# Side-chain replacements in a minibinder against an Absicoccus DUF4430 protein

A tyrosine on a loop rich in serine and glycine marks the site studied here, beside strands bearing both aromatic and charged side chains. The target was a DUF4430 domain-containing protein from Absicoccus, possibly a single domain of it. All structures and effects on binding came from a predictive model, not from laboratory measurement.

Target sequence: MLNAKAESTAYKVITQDDIDVQTATVTNNGITIKLWKSGHVVNANIRQSGTVSKSGYNSGLATIPEGFRPIEQQLIYYTGIAGSSANGNGKWYIDTDGSVGDFSNTTGSIERNASATWITN

Starting binder: SKYDDLIEFVDELKEEAKEEGNTEAEKFLSNVAEGLKEERKEYGEISKKKVKSLLFMMLDNAVQYGFKVPGPRVDAFLNKFIN

Predicted starting complex, target first:
Amino acid sequence: MLNAKAESTAYKVITQDDIDVQTATVTNNGITIKLWKSGHVVNANIRQSGTVSKSGYNSGLATIPEGFRPIEQQLIYYTGIAGSSANGNGKWYIDTDGSVGDFSNTTGSIERNASATWITN
Amino acid sequence: SKYDDLIEFVDELKEEAKEEGNTEAEKFLSNVAEGLKEERKEYGEISKKKVKSLLFMMLDNAVQYGFKVPGPRVDAFLNKFIN
């Protein structure tokens, strides 16, 4: 019986907000991050295309909204594709303050994508 | 500042890559230094944890160009933040 109330230390009533999937999409200059959250679990699809990043360290690519931010830094590896060939690699990181950046070994117009799952507060 | 220390270290590594004739690593490290400078302008401060994280992520990428930094060298740099 989920509608019964008890002490907060004994158990909690499960509400619709506890099981609904919340979504968000972040888009900034060629990176798109789609987010799905249920409870404390977030699934993310990250796609980056074009010349929005260069070889090296690229900070400030996007900011994950509050409610979706990981409790620990996430490291998400990708391989860039230029034309029909793999061309370089790198990693996105997502920090606990929601900041998104990458370390890339590639330059120019390439496609990068990955998915990830993390825990949020 | 911790940004300044990290940027200085990256510039040192860049010069070492240049001396080795590793043009790809040199370019990568030069670009990393520039990215750090831009981040410093925006945020100003950086935590010890973030410095270590950025450093190891950068070094991991540099290995893919055949540029490797000995562990004792990395440890010496990180020890600056214990004091």

The 83-residue minibinder met the target with its second helix (including positions 27–39) and third helix (including 49–65). Each mutant was made from, and compared with, the best design so far, called the current lead. Replaced residues always belong to the binder.

## Leu36 to Glu, Glu39 to Leu, Lys50 to His, Gln64 to Ile

Leu36 and Glu39 touched target Tyr57, Lys50 reached target Tyr93 and Asp95, and Gln64 hydrogen-bonded to target Asn89 and Asn105. Computed binding went down sharply, leaving no reliable pose. Mismatched polarity was a plausible cause, though no single replacement could be blamed.

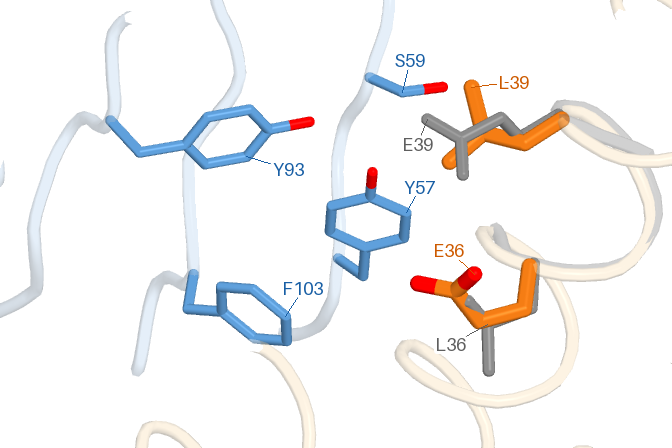
Leu39 and Glu36 on the earlier pose near target Tyr57 and Ser59, with old side chains gray, new ones orange and target residues blue. Dashes in these pictures mark polar contacts in a single prediction; the discussion ignores those that don't recur across predictions.

## Val32 to Tyr, Asn61 to Leu, Gln64 to Leu

Val32 rested on target Gly56 and Tyr57, while Asn61 and Gln64 hydrogen-bonded around target Asn105. By the model, this mutant was far less likely to bind and could not be placed confidently. Leucine side chains cannot form those hydrogen bonds, and tyrosine may have crowded the loop.

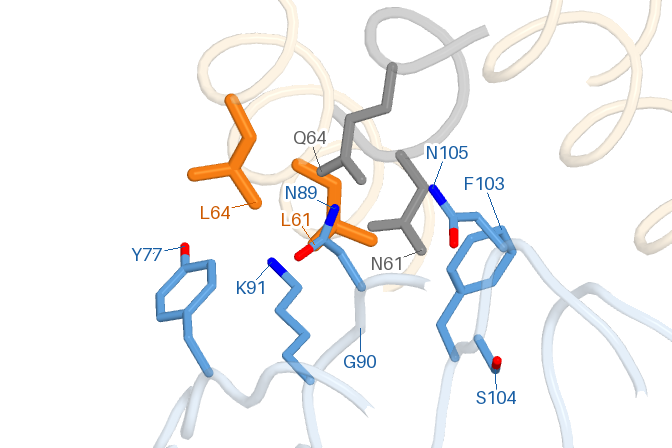
Leu61 and Leu64 near target Asn89, Lys91 and Asn105.

## Lys50 to Ile

Lys50 lay against target Tyr93 and formed a salt bridge with target Asp95. This replacement alone was predicted to diminish binding greatly. No dependable pose emerged, suggesting that the long, positively charged side chain mattered.

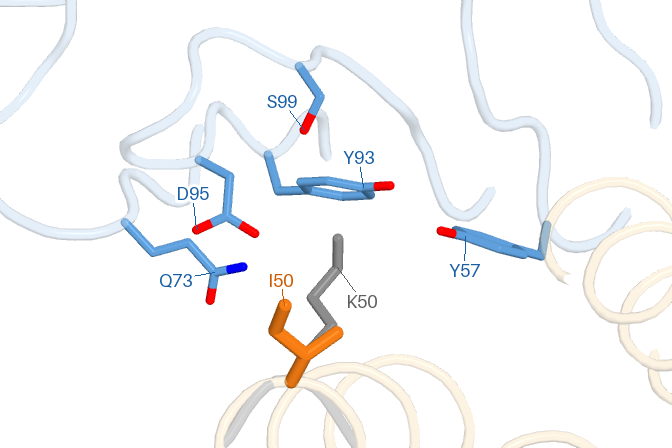
Ile50 on the earlier pose near target Tyr93 and Asp95.

## Phe28 to Leu, Lys49 to Leu, Asn61 to Phe

Phe28 covered target Gly56, Lys49 paired with target Glu72, and Asn61 hydrogen-bonded to target Lys91, Asn105 and the Phe103 backbone. The combination was expected to hurt binding. Its placement was uncertain, perhaps because polar links had been removed.

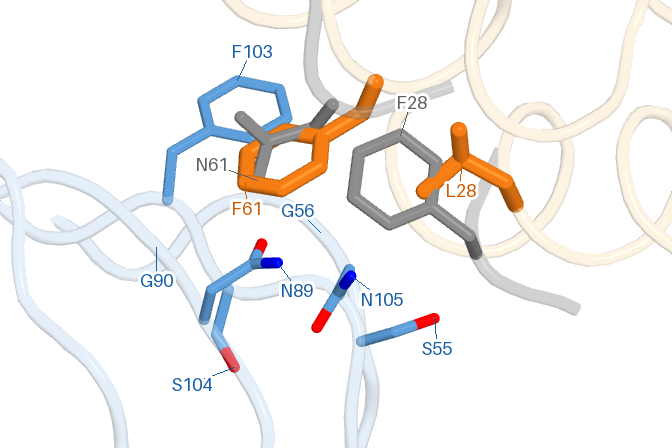
Phe61 and Leu28 near target Gly56, Phe103 and Asn105.

## Phe28 to Leu, Leu36 to Phe, Asp60 to Ile

Phe28 and Leu36 sat on the target's tyrosine loop, and Asp60 formed a salt bridge with target Lys91. Computed binding fell steeply, with no trustworthy pose. Altered loop packing or the missing charge could have been responsible.

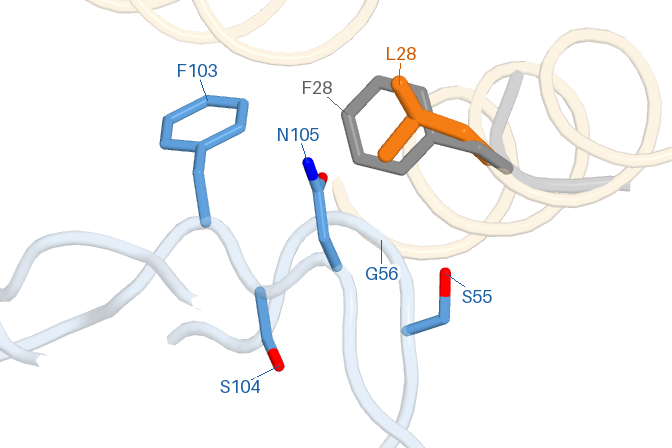
Leu28 on the earlier pose near target Ser55, Gly56 and Phe103.

## Val32 to Pro, Met57 to Ala, Asp60 to Phe

Val32 touched the same loop, Asp60 paired with target Lys91, and Met57 lay among target Leu75, Lys91, Tyr93 and Phe103. The mutant was much less likely to bind, by the model, which found no convincing arrangement. Proline may have disrupted the helix, and alanine probably left a hydrophobic hollow unfilled.

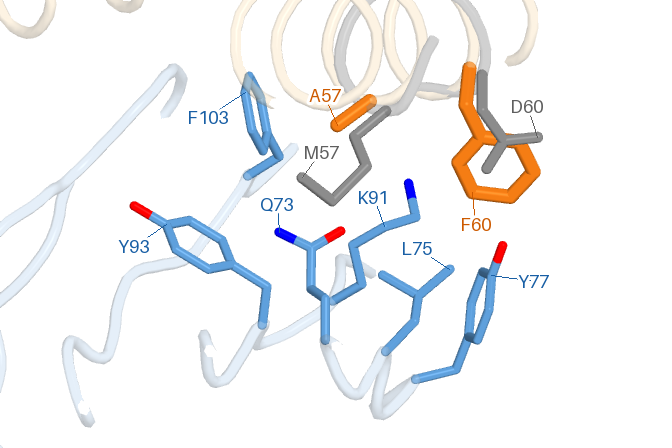
Phe60 and Ala57 on the earlier pose near target Leu75, Lys91 and Tyr93.

## Phe28 to Ser, Lys49 to Asn, Lys50 to Phe, Asp60 to Glu

Phe28 contacted target Gly56, while Lys49, Lys50 and Asp60 paired with target Glu72, Asp95 and Lys91, respectively. These replacements were expected to hurt severely, and the pose was unresolved. Losing Lys50 might have sufficed, so glutamate at 60 could not be judged separately.

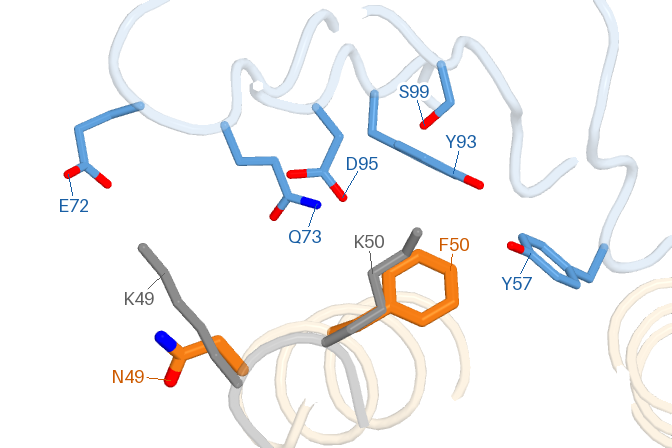
Phe50 and Asn49 on the earlier pose near target Glu72, Tyr93 and Asp95.

## Phe28 to Leu, Leu54 to Val, Tyr65 to Phe

Phe28 met target Gly56, Leu54 nestled among target Tyr57, Tyr93 and Phe103, and Tyr65 hydrogen-bonded to the backbone of target Asn105. Computed binding went down, without a secure pose. Each replacement trimmed a side chain, possibly loosening the fit.

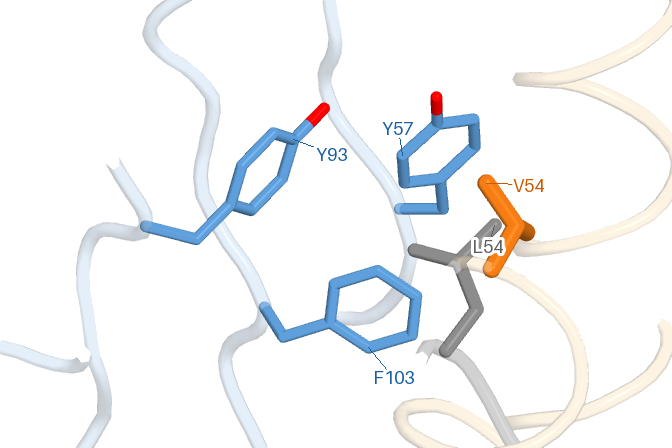
Val54 near target Tyr57, Tyr93 and Phe103.

## Leu54 to Ile

Here only the leucine among those target rings was replaced. The isomer was predicted to diminish binding and gave no reliable complex. Shape probably mattered, since isoleucine, like valine, branches next to the backbone and suits helices less well.

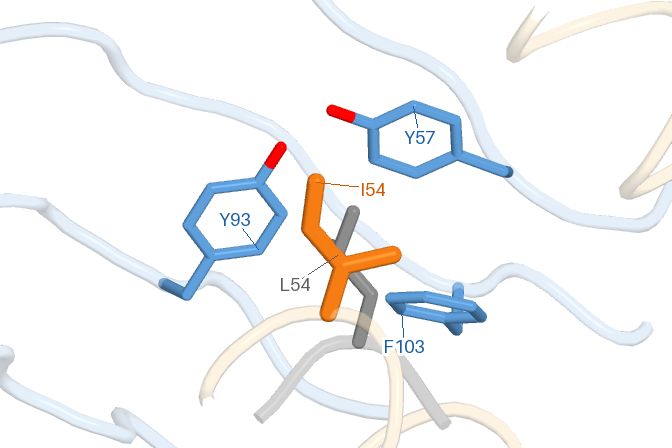
Ile54 near target Tyr57, Tyr93 and Phe103.

## Lys27 to Glu

Lys27 had no persistent contact with the target. Reversing its charge was predicted to boost binding greatly, and this mutant became the current lead. Glu27 made no lasting contact either. Elsewhere, Phe28 gained target Ser55, Val32 gained target Phe103, Tyr65 gained a hydrogen bond to target Asn105, and Leu54 lost target Tyr93. These shifts did not readily explain so large an effect.

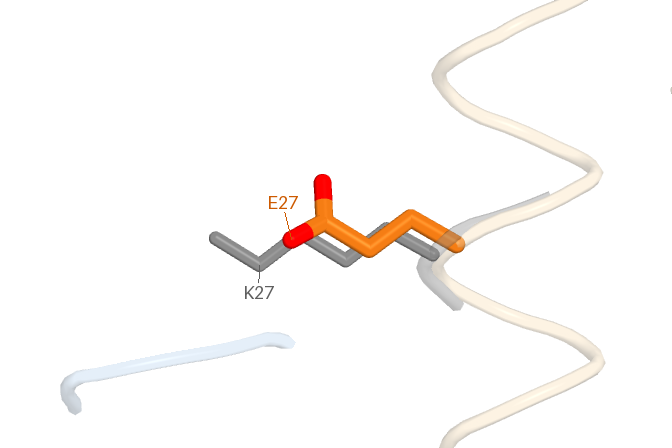
Glu27, with no target residue near enough to draw.

## Glu34 to Ala, Glu39 to Lys, Leu54 to Val

Glu34 grazed target Lys54, Glu39 hydrogen-bonded to target Tyr57, and Leu54 touched target Tyr57 and Phe103. The model judged binding far less likely and settled on no pose. Removing acids near a target lysine may have compounded a poor fit at position 54.

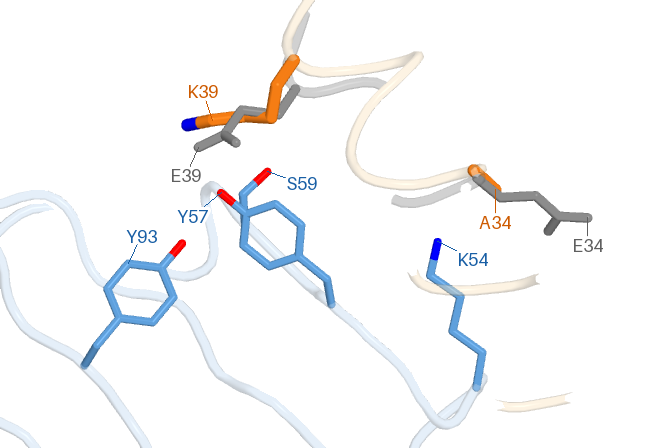
Lys39 and Ala34 near target Lys54, Tyr57 and Ser59.

## Phe28 to Val, Leu36 to Ile, Glu39 to Gly

All three original residues lay along the target loop between Ser55 and Ser59. Computed binding dropped heavily, and the binder shifted. Val28 met target Phe103, Ile36 kept target Tyr57, and Gly39 only brushed target Ser59. Lys50 gained a salt bridge with target Asp97, but Val32 left the loop, suggesting that the trimmed helix no longer held it well.

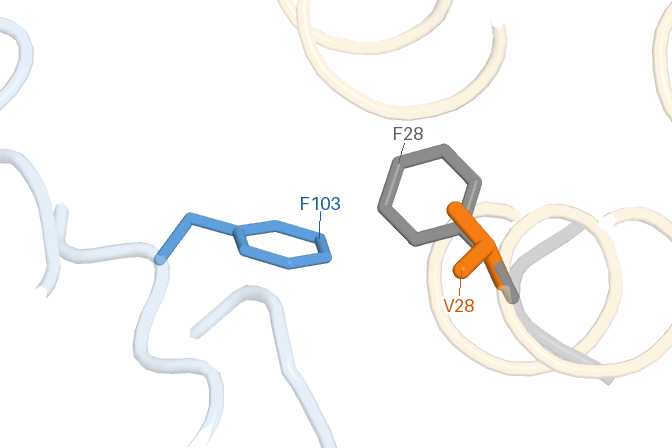
Val28 near target Phe103, with the old binder laid onto the new pose.

## Asn31 to Lys, Ser53 to Thr, Gln64 to Leu

Asn31 hydrogen-bonded to the backbone of target Ser55, Ser53 to target Gln73, and Gln64 to target Asn89. The set was expected to hurt binding badly and yielded no credible pose. Lys31 may have been repelled by target Lys54, while Leu64 gave up a polar link.

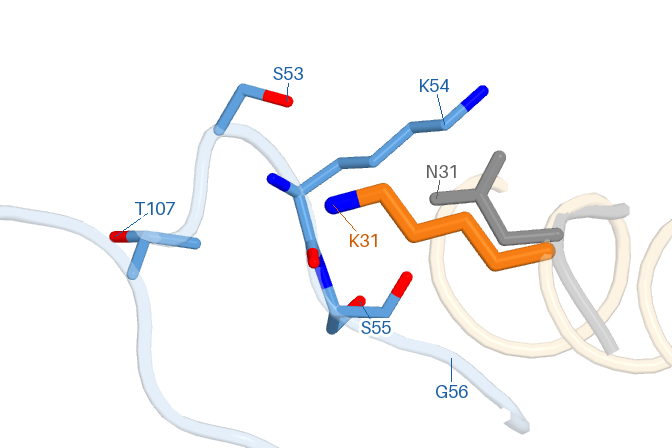
Lys31 on the earlier pose near target Lys54 and Ser55.

## Asp11 to Leu, Val32 to Thr, Glu38 to Lys, Tyr65 to Leu

Asp11, on the first helix, and Glu38 had no steady partners. Val32 touched target Gly56, Tyr57 and Phe103, and Tyr65 hydrogen-bonded to target Asn105. Computed binding went up, making this the current lead.

Thr32 hydrogen-bonded to the backbone of target Tyr57, Leu65 rested on target Asn105, and Leu11 and Lys38 stayed unengaged. Phe28 gained target Phe103 and Ser104, and Met57 gained target Gln73, although the Lys49 salt bridge disappeared. Threonine plausibly suited the loop by adding a hydroxyl to valine's shape, but its contribution was not isolated.

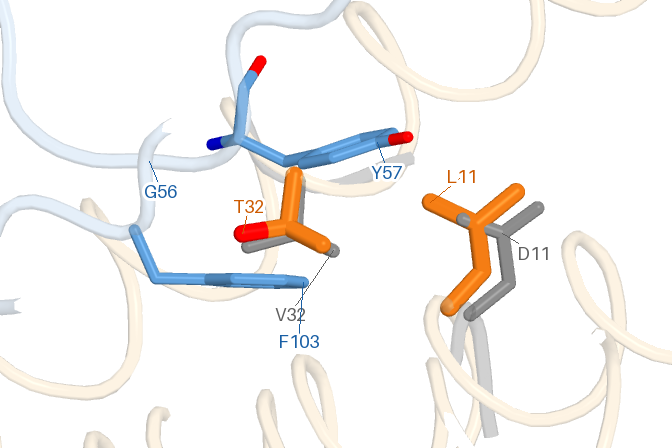
Thr32 and Leu11, with target Gly56, Tyr57 and Phe103.

## Leu65 to Phe

Leu65 leaned on target Asn105. With phenylalanine there, the binder was less likely to bind, by the model. That contact persisted, but Phe28 lost target Ser104 and Met57 lost target Gln73, so the ring may have disturbed the binder's seating.

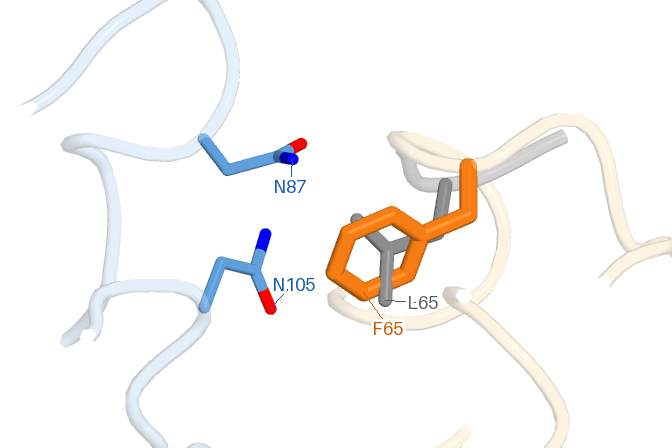
Phe65 near target Asn87 and Asn105.

## Ser53 to Thr, Leu54 to Tyr, Asp60 to Val, Leu65 to Phe

Ser53 bonded to target Gln73, Leu54 touched target Tyr57 and Phe103, Asp60 held target Tyr77 and Lys91, and Leu65 met target Asn105. A large loss of binding was predicted. Thr53 and Phe65 kept their partners, and Tyr54 added a hydrogen bond to target Tyr57. However, Val60 engaged nothing steadily and Phe28 lost target Phe103 and Ser104, losses that may have outweighed the gains.

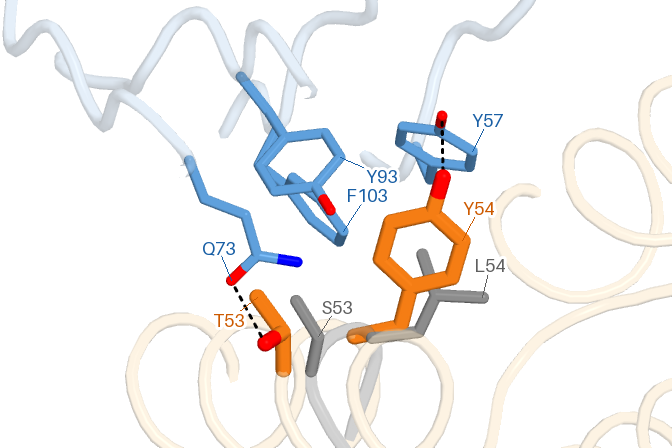
Tyr54 and Thr53 near target Tyr57, Gln73, Tyr93 and Phe103.

## Asn31 to Gly, Gly35 to Glu, Phe56 to Tyr

Asn31 hydrogen-bonded to target Ser55, Gly35 skimmed target Tyr57, and Phe56 had no regular partner. The replacements were expected to help, and the mutant became the current lead.

Glu35 formed a salt bridge with target Lys54, lay along target Tyr57 to Ser59, and hydrogen-bonded to that serine's side chain and backbone. Gly31 hardly touched the loop, Tyr56 remained unengaged, and the Phe28 backbone gained a hydrogen bond to target Ser55. Glu35 seemed the likeliest contributor, though it was never tested alone.

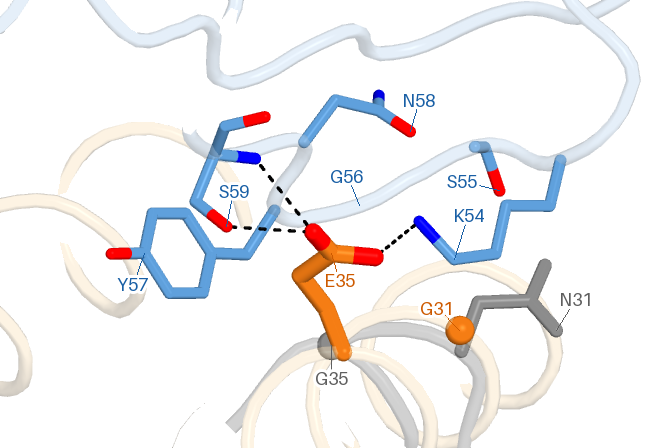
Gly31 and Glu35 beside the target loop from Lys54 to Ser59.

## Asp60 to Asn

Asp60 hydrogen-bonded to target Tyr77 and paired with target Lys91. Computed binding went down drastically, and no firm pose remained. Asparagine is similar in size but neutral, which implicated the lost charge.

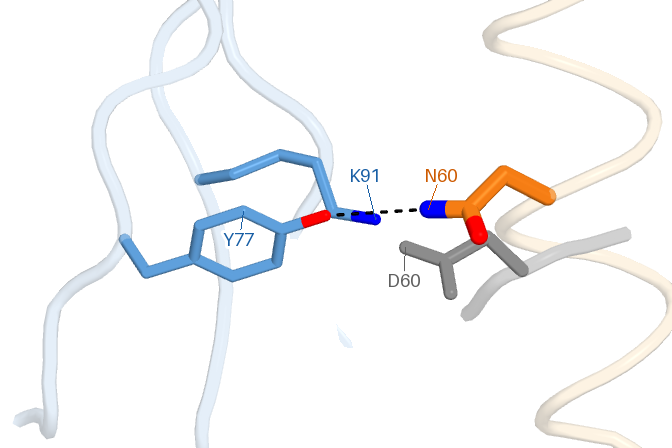
Asn60 near target Tyr77 and Lys91.

## The final design and what the predictions favored

The best design carried Leu11, Glu27, Gly31, Thr32, Glu35, Lys38, Tyr56 and Leu65. Its interface was confidently modelled, and its predicted binding far exceeded that of the starting binder.

Final binder: SKYDDLIEFVLELKEEAKEEGNTEAEEFLSGTAEELKKERKEYGEISKKKVKSLLYMMLDNAVQLGFKVPGPRVDAFLNKFIN

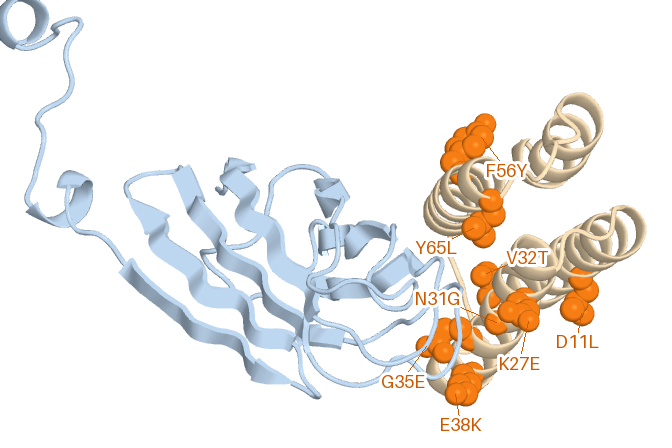
The final complex, with the target pale blue, the binder pale orange and side chains differing from the start as orange spheres.

On the third helix, single replacements showed that the predictions favored lysine at 50, facing target Asp95; aspartate at 60, facing target Lys91; leucine at 54, against target Tyr57 and Phe103; and leucine over phenylalanine at 65. On the second helix, they favored glutamate over lysine at 27, for reasons that remained unclear.

Grouped replacements gave weaker support for the rest. The target's tyrosine loop appeared to suit packing by Phe28 and Leu36 together with hydrogen bonding by Thr32, Glu35 and Glu39. The strands' hydrophobic patch suited Met57, alongside the unvaried Met58, and the region around target Asn105 suited the amides Asn61 and Gln64. The predictions argued against neutralizing positions 50 or 60, reshaping Leu54, shrinking Phe28 or Met57, and exchanging those amides for hydrophobic side chains.